# A nanobody against a Plasmodium vivax Vir protein

The target is a Vir protein from the malaria parasite Plasmodium vivax, possibly just one domain of it. The site is largely helical, with a hydrophobic patch bordered by charged side chains.

Target sequence: MQFINTDLSDLPAWVANEKLKENATTYKYSSYYNEVYDIEKKYKLNSDLFKNLSKNIWWVHQEDAATDEFVKKRCYDLNYWLCDEVYNKLKAYGLEGDLENVIRRIHSVWTKIVEKEIPYKDYKCYPDDKLIFNMSYLKDIKDLFDFFEDFASTKRDIIANTEEACLKYQTHVKKRVLFVKDILMIMKNIAQQVFCSN

Starting nanobody: EVQLQASGGGLVQAGGSLRLSCAASRSIRLYYYSGWYRQAPGKQRELVASISSLGTTKYPDSVKGRFAISRDNAENTVYLQMNSLKPEDTAVYYCNTRTWSGADFWGQGTQVTVSS

The predicted pose of the binder on its target:
Amino acid sequence: MQFINTDLSDLPAWVANEKLKENATTYKYSSYYNEVYDIEKKYKLNSDLFKNLSKNIWWVHQEDAATDEFVKKRCYDLNYWLCDEVYNKLKAYGLEGDLENVIRRIHSVWTKIVEKEIPYKDYKCYPDDKLIFNMSYLKDIKDLFDFFEDFASTKRDIIANTEEACLKYQTHVKKRVLFVKDILMIMKNIAQQVFCSN
Amino acid sequence: EVQLQASGGGLVQAGGSLRLSCAASRSIRLYYYSGWYRQAPGKQRELVASISSLGTTKYPDSVKGRFAISRDNAENTVYLQMNSLKPEDTAVYYCNTRTWSGADFWGQGTQVTVSS
Repeated sequence: MQFINTDLSDLPAWVANEKLKENATTYKYSSYYNEVYDIEKKYKLNSDLFKNLSKNIWWVHQEDAATDEFVKKRCYDLNYWLCDEVYNKLKAYGLEGDLENVIRRIHSVWTKIVEKEIPYKDYKCYPDDKLIFNMSYLKDIKDLFDFFEDFASTKRDIIANTEEACLKYQTHVKKRVLFVKDILMIMKNIAQQVFCSN
Repeated sequence: EVQLQASGGGLVQAGGSLRLSCAASRSIRLYYYSGWYRQAPGKQRELVASISSLGTTKYPDSVKGRFAISRDNAENTVYLQMNSLKPEDTAVYYCNTRTWSGADFWGQGTQVTVSS
């Protein structure tokens, strides 16, 4: 089989993650900025972080066809995105030891936005303090969840274009083989899981 | 459920242009992906243009520079502008969307015939 440049940028987890990374064009919930302004200045987080968080809070609640499963995955993505963004900004100044304190302040404002600004729904996306706990495992778990979401799309593509879909499937399996050993230890303590490569 | 209505096909002479439309019954902000595909008799369906919700477009070499995909969110419509058409572009053209909920929808198809 010849090498084929496989483009994963049309997969749902990829597109969702890139959507979270987009810079906001408008300032959603801007009146809440006063509640995080001091930590933004103290930790040099720049003003785009909260603007982008506010856009992302707005975005994850705008899907009117969402199932509970979809909303839960996007909410996990948003929580990971915030932790990753704050960590990288703090690390640039050697301040990653303050991650928990900074995140908890931002989570307080996020909770207020959800409670006051998001209309009643069966499921709302709240911040999850437990994610701060395990940054090294967060990436592995995130990558596994993204793989499962994108894998369903890859299997659908087999029907539409067998050769292209087969290459996408092989790429997904190769990318995640190294995670199987590390993830199996974590998954034993939570629930039995059947991984598609097993 | 999303309904897709493809239109704009027809008979055109080589070197001509056509604009295909794919109107969606629901807001296209529900879509992370929209695409146009074509299928000639006896051949596999092939992608000719795609656009993500990020605005990123992709084209195979066979149509690059001649075809352009675009979105109009206000009209819930995805367009395919086809210029410098060749007899080899003769096919049934199908639009496709993929929603954030994981559903995959296809239009009925519209015939494009390019005469030499």

Numbering runs sequentially along each chain, not by an antibody scheme. None of these binders has been made or assayed; structures and binding effects alike are computed.

At the start, the nanobody's Y32 (CDR1) and W100 (CDR3) cover the patch, which includes target P12, V15, A16 and W59. In CDR2, L54 lies along the helix bearing target E18 and K19, and K58 pairs with target D7. CDR3 also reaches target R156. Each candidate mutates the parent, meaning the best nanobody so far, and is compared with it.

## The hydrophobic patch and its rim

The first candidate, S53F/W100F, is predicted to diminish binding sharply. In the parent, S53 in CDR2 only grazes target V15 and K19, while W100 rests on V15, A16, W59 and F70. The candidate has no reliable placement on the target, and we cannot tell from this pair which phenylalanine is responsible.

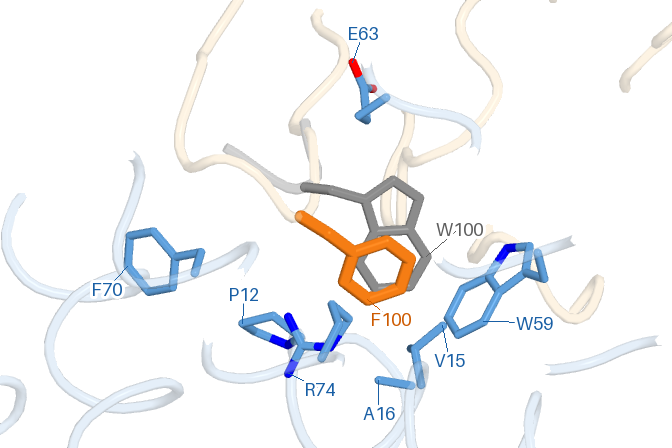
W100F, with the old side chain in gray, the new in orange, and target residues including V15, A16 and W59 in blue. In every panel, a dashed line is a polar contact in that particular model; a bond that most other predictions lack is treated as absent in the text.

Y32S/A103K is predicted to bind far more weakly, again without a dependable pose. Y32 covers target L11, P12 and V15 and hydrogen-bonds to R156, and serine is probably too short for either job. A103 in CDR3 has no lasting contact, though a lysine there could bring its own penalty.

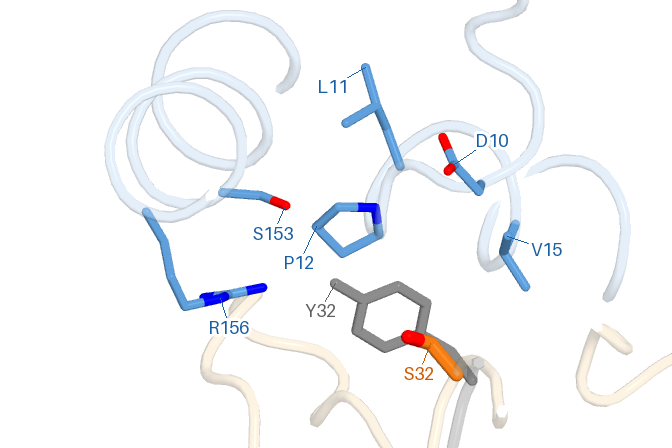
Y32S overlaid on the parent's pose, beside target L11, P12, V15 and R156.

S34T/G102L leaves predicted binding about unchanged. Position 34 has no steady partner either way. In CDR3, L102 keeps glycine's backbone hydrogen bond to target R156 and adds packing on P12, F70, A152 and S153. But the pose shifts: W100 leaves target F70, and D104 stops packing on R156. Gains and losses may cancel, and the starting design remains the parent.

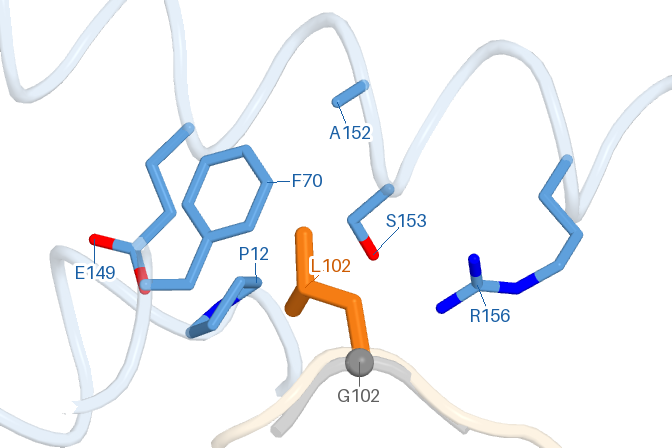
G102L among target P12, F70, A152, S153 and R156.

## CDR2 and the K19 helix

With S53E/L54F/S101K/G102H, the nanobody is predicted to bind much more weakly. The parent's L54 fits along target V15, E18, K19 and E22, where a rigid ring may be awkward. The candidate also adds charges at 53 and 101 and replaces the glycine bonded to target R156. No credible complex emerges to separate these effects.

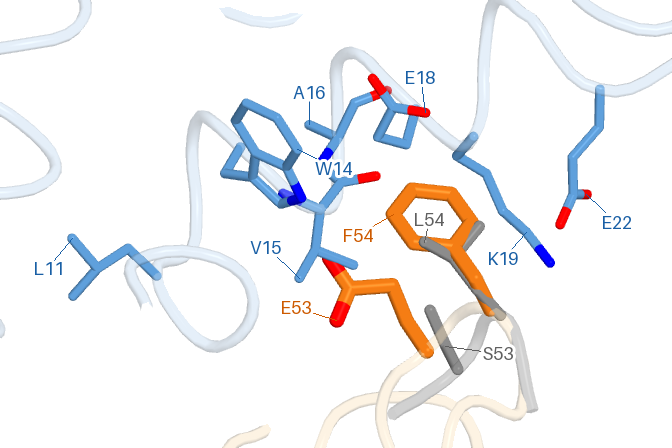
L54F and S53E on the parent's pose, near target V15, E18, K19 and E22.

R29Y/L30A/L54Y/D104Y is also predicted to diminish binding greatly. Besides putting another ring at 54, it removes D104's salt bridge to target R156, shortens L30 where it touches A65, and replaces R29, which skims Q62 and D64. The pose is unresolved, so several causes remain plausible.

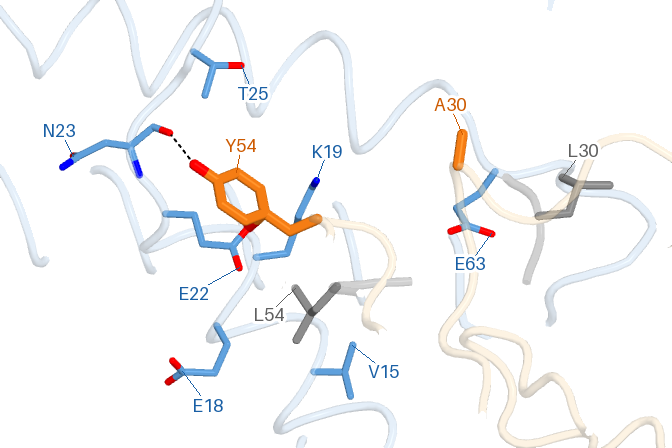
L54Y and L30A, shown with target V15, E18, K19, E22 and E63.

## CDR1 and CDR3 over P12, V15 and W59

The single mutation Y32K is predicted to weaken binding severely. No trustworthy pose remains, but here the mutation responsible is clear. Lysine likely brings an unwelcome charge to the nonpolar surface of target L11, P12 and V15, which tyrosine covers.

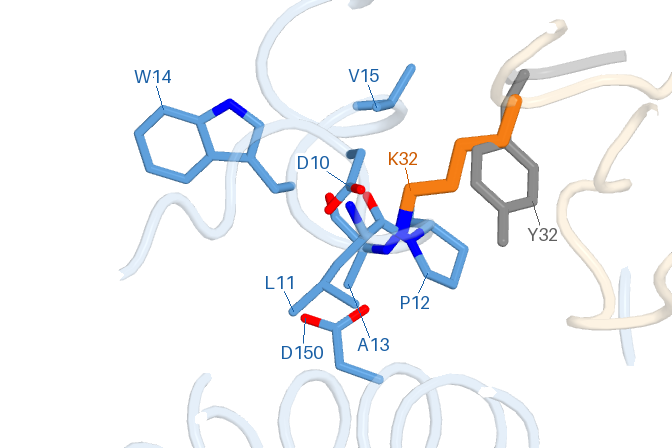
Y32K superimposed on the parent's pose, facing target D10, L11, P12 and V15.

On its own, W100F is predicted to boost binding, and this candidate becomes the parent. Phenylalanine retains target V15, A16 and W59 and trades F70 for P12. The nanobody's L30 gains target W59 and Q62, and R98 no longer sits close to the like charge of R156, although D104 loses its packing there. The smaller ring seems to seat the loops better, which casts suspicion on S53F in the first candidate.

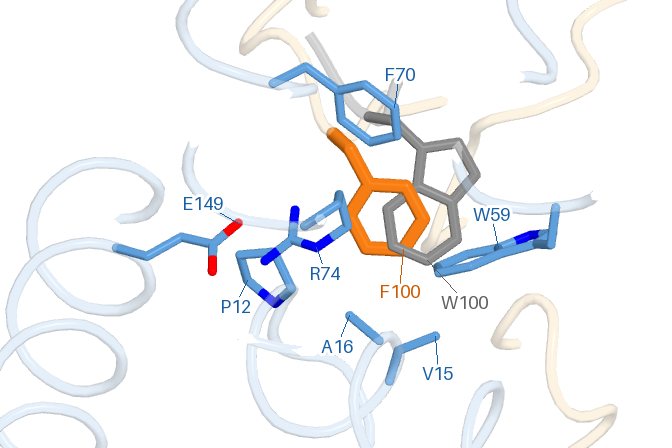
W100F surrounded by target P12, V15, A16, W59 and F70.

Predicted binding drops steeply with Y33D/S101R, and the complex is no longer well defined. The nanobody's Y33 packs on target D10, so aspartate would swap that contact for likely repulsion. S101 has no steady partner in the starting model, and arginine's share of the loss is unknown.

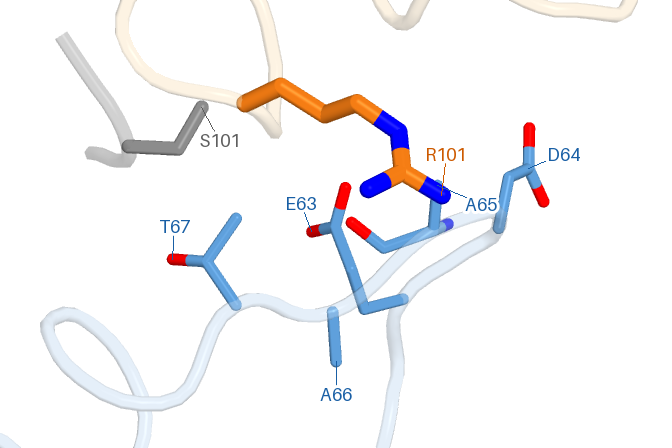
S101R mapped onto the parent's pose, near target E63, D64, A65 and T67.

S27R/L30T/Y32G/S53K is predicted to bind far more weakly, with no convincing pose. S27 has no regular contact, but glycine at 32 strips the cover from target L11, P12 and V15, and threonine shortens the side chain lying on W59, Q62 and E63. Lysine at 53, whose backbone now bonds to target K19, could also bring like charges together.

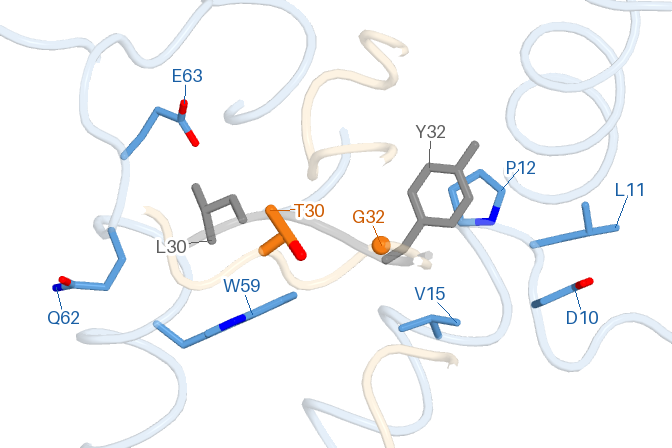
L30T and Y32G on the parent's pose, with target P12, V15, W59 and Q62.

## The flanks at S9, K19 and R156

A large loss of binding is predicted for S53R/L54F/R98M/D104S. It places a positive charge near target K19, exchanges L54's fit on the helix for a ring, and gives up R98's salt bridge to target D157. D104 only brushes target R156 in this parent. Without a settled pose, we cannot apportion the damage.

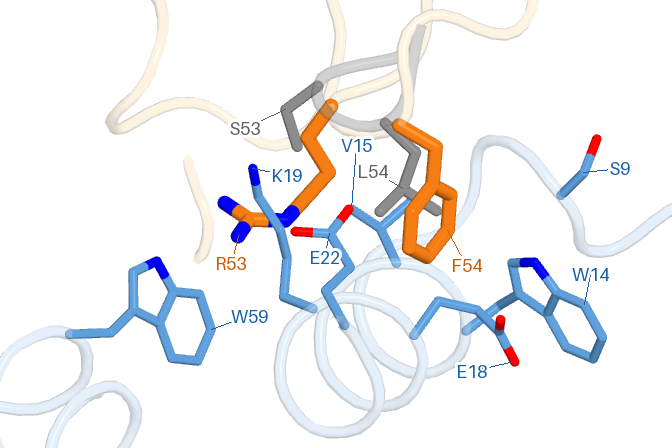
L54F and S53R overlaid on the parent's pose, by target V15, E18 and K19.

S52N/G102L is predicted to bind more tightly and takes over as parent. S52 hardly reaches the target, whereas the longer asparagine hydrogen-bonds to the backbone of S9. L102 packs on target F70, A152 and S153, in place of glycine's backbone bond to R156. Meanwhile L54 trades target V15 for W14 and E22, and S53 loses its bond to K19. Either mutation could contribute, bearing in mind that G102L with S34T made no clear difference.

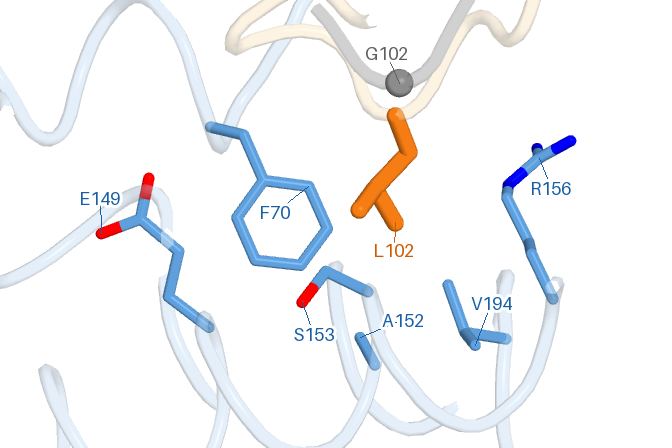
G102L beside target F70, A152, S153 and R156.

S53F alone is predicted to diminish binding drastically. Serine makes only glancing contact with target V15 and K19, which might suggest room to fill, yet phenylalanine leaves no reliable pose. The space is probably too tight for a ring, consistent with the first candidate.

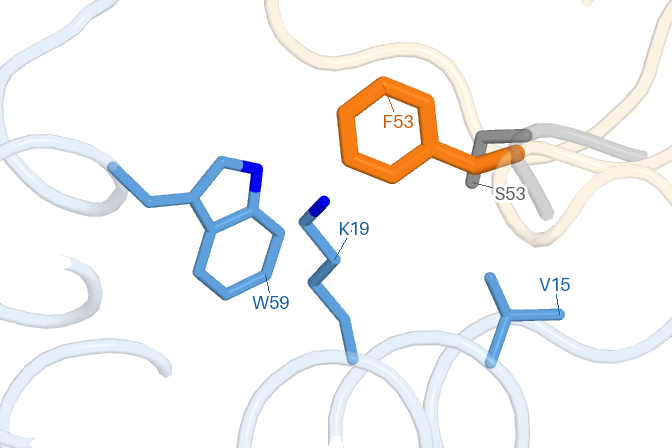
S53F next to target V15, K19 and W59.

R29D/L30S/Y32L/S53T is predicted to boost binding, and all four mutations carry forward. R29 leans on target Q62; D29 instead forms a salt bridge with K19 and a backbone hydrogen bond to W59. T53 hydrogen-bonds to K19 as well, through both backbone and side chain. S30 touches target Q62 rather than W59 and E63, and L32 keeps P12 and V15 while releasing D10 and L11.

Elsewhere, the nanobody's L54 regains target V15 and T56 meets S9. Some packing on target D10, E22 and R74 goes, and framework R71 comes near the like charge of K19. Giving K19 polar partners is an attractive explanation, but the gain belongs to the whole set.

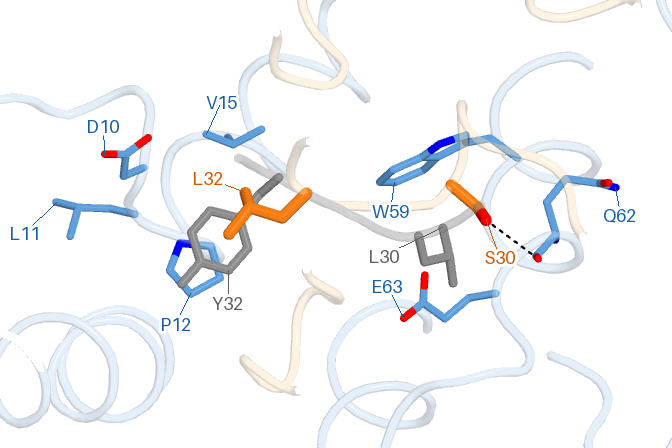
Y32L and L30S with target P12, V15, W59 and Q62.

## The patch and its polar neighbors

With L32F, the nanobody is predicted to bind more weakly. The ring keeps leucine's contacts with target P12 and V15 and extends to D10 and L11, so lost contacts do not explain the result. Touching more of the target is not necessarily an advantage.

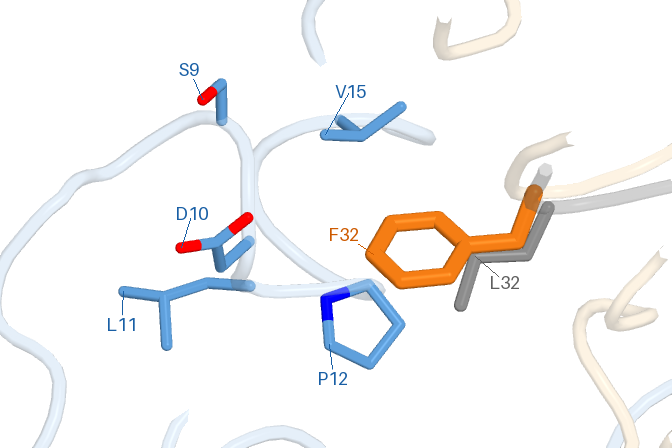
L32F against target D10, L11, P12 and V15.

D29S/S30D/N52R/T53F is predicted to diminish binding heavily, and its pose is uncertain. It removes the side chains engaging target K19 and the backbone of S9, and puts an acid by Q62, near acidic E63 and D64. It also repeats the phenylalanine at 53, which may be enough by itself.

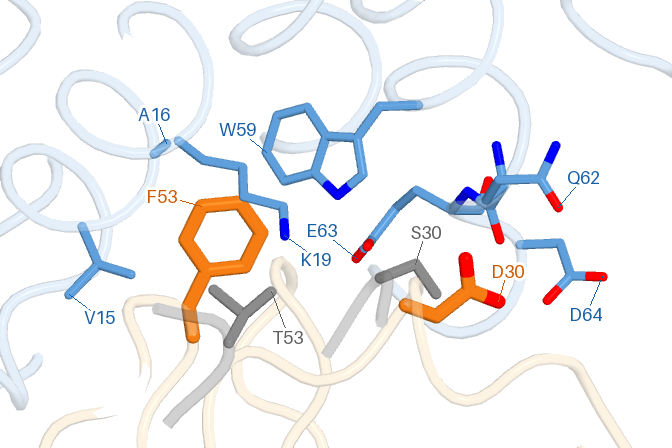
S30D and T53F laid onto the parent's pose, near target K19, W59, Q62 and E63.

Much weaker binding is predicted for F100L. Leucine holds on to target P12 and W59 but loses V15 and A16. New contacts from the nanobody's L32 and Y33 to target D10, and from S101 to E63, do not compensate. Leucine apparently underfills a patch that both aromatic residues span.

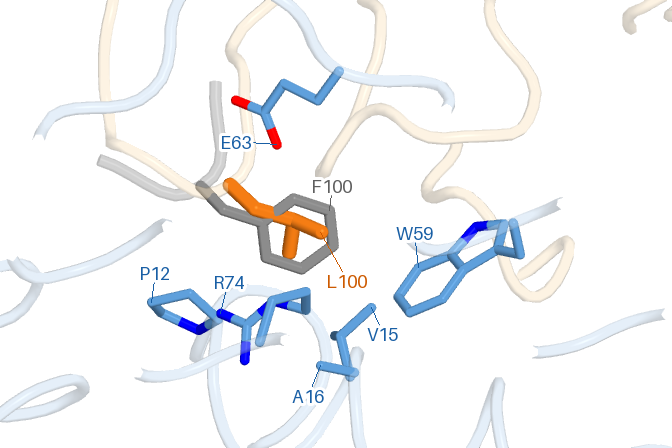
F100L amid target P12, V15, A16 and W59.

D29E/T99S is predicted to bind about as tightly as the parent, which stays in place. Glutamate preserves the salt bridge to target K19 and the backbone bond to W59, adding packing on K19 and W58. T53 loses its side-chain bond to K19, while R71 moves away from that lysine. S99 just grazes target D68, where threonine had no steady contact. Either acid seems acceptable at 29.

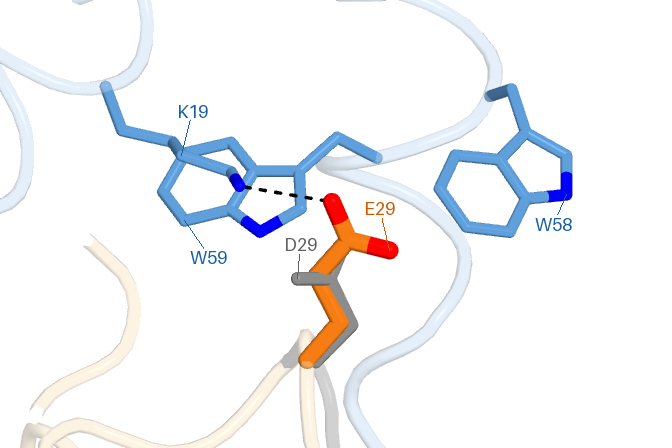
D29E with target K19, W58 and W59.

T56K/L102G is predicted to diminish binding. K56 keeps threonine's contact with target S9 and adds a salt bridge to D7. Glycine at 102, however, surrenders packing on target P12, A152 and S153 and the backbone bond to R156. That lost surface probably outweighs the new ion pair, though neither mutation is isolated.

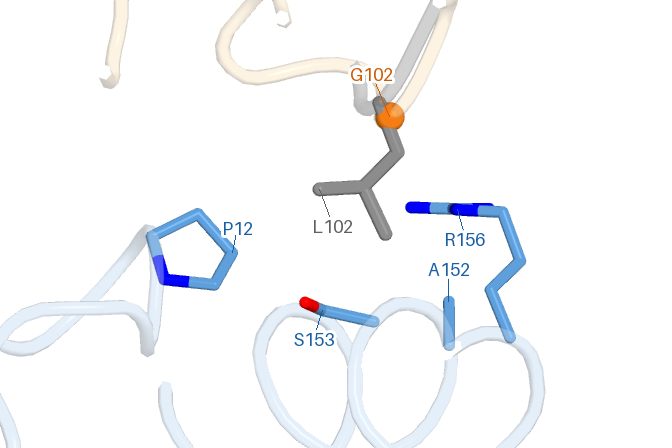
L102G near target P12, A152, S153 and R156.

## The interface as a whole

The best design carries R29D/L30S/Y32L/S52N/S53T/W100F/G102L. It is predicted to bind far more tightly than the starting nanobody, with moderate confidence in the modelled interface.

Final nanobody: EVQLQASGGGLVQAGGSLRLSCAASRSIDSYLYSGWYRQAPGKQRELVASINTLGTTKYPDSVKGRFAISRDNAENTVYLQMNSLKPEDTAVYYCNTRTFSLADFWGQGTQVTVSS

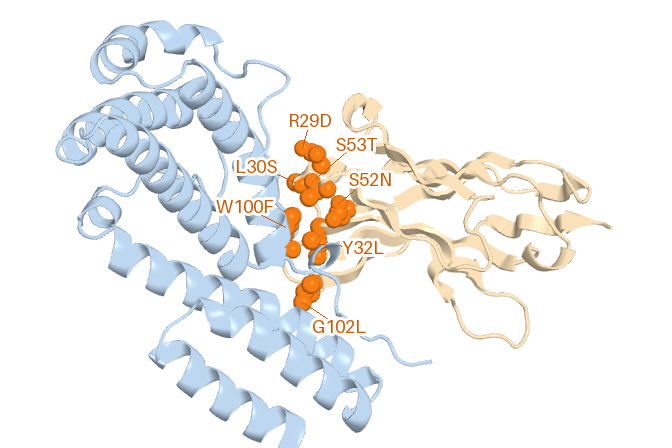
The final complex, with the target in pale blue, the nanobody in pale orange and the mutated side chains as orange spheres.

The predictions favor a closely fitted hydrophobic center. At nanobody position 100, phenylalanine suits target P12, V15, A16 and W59 better than tryptophan and far better than leucine. At 32, leucine is preferred to phenylalanine over P12 and V15. Leucines at 54 and 102 extend the packing along the K19 helix and toward target A152 and S153.

Around that center, they favor polar partners, although the evidence comes from combined mutations or unchanged contacts: an acid at 29 and threonine at 53 for target K19, asparagine at 52 for the S9 backbone, lysine at 58 for D7 and D10, and aspartate at 104 for R156.

The clearest things to avoid are phenylalanine at 53, lysine at 32 and leucine at 100. Rings at 54, charges at 53 and very small residues at 32 are also suspect, but appear only alongside other mutations.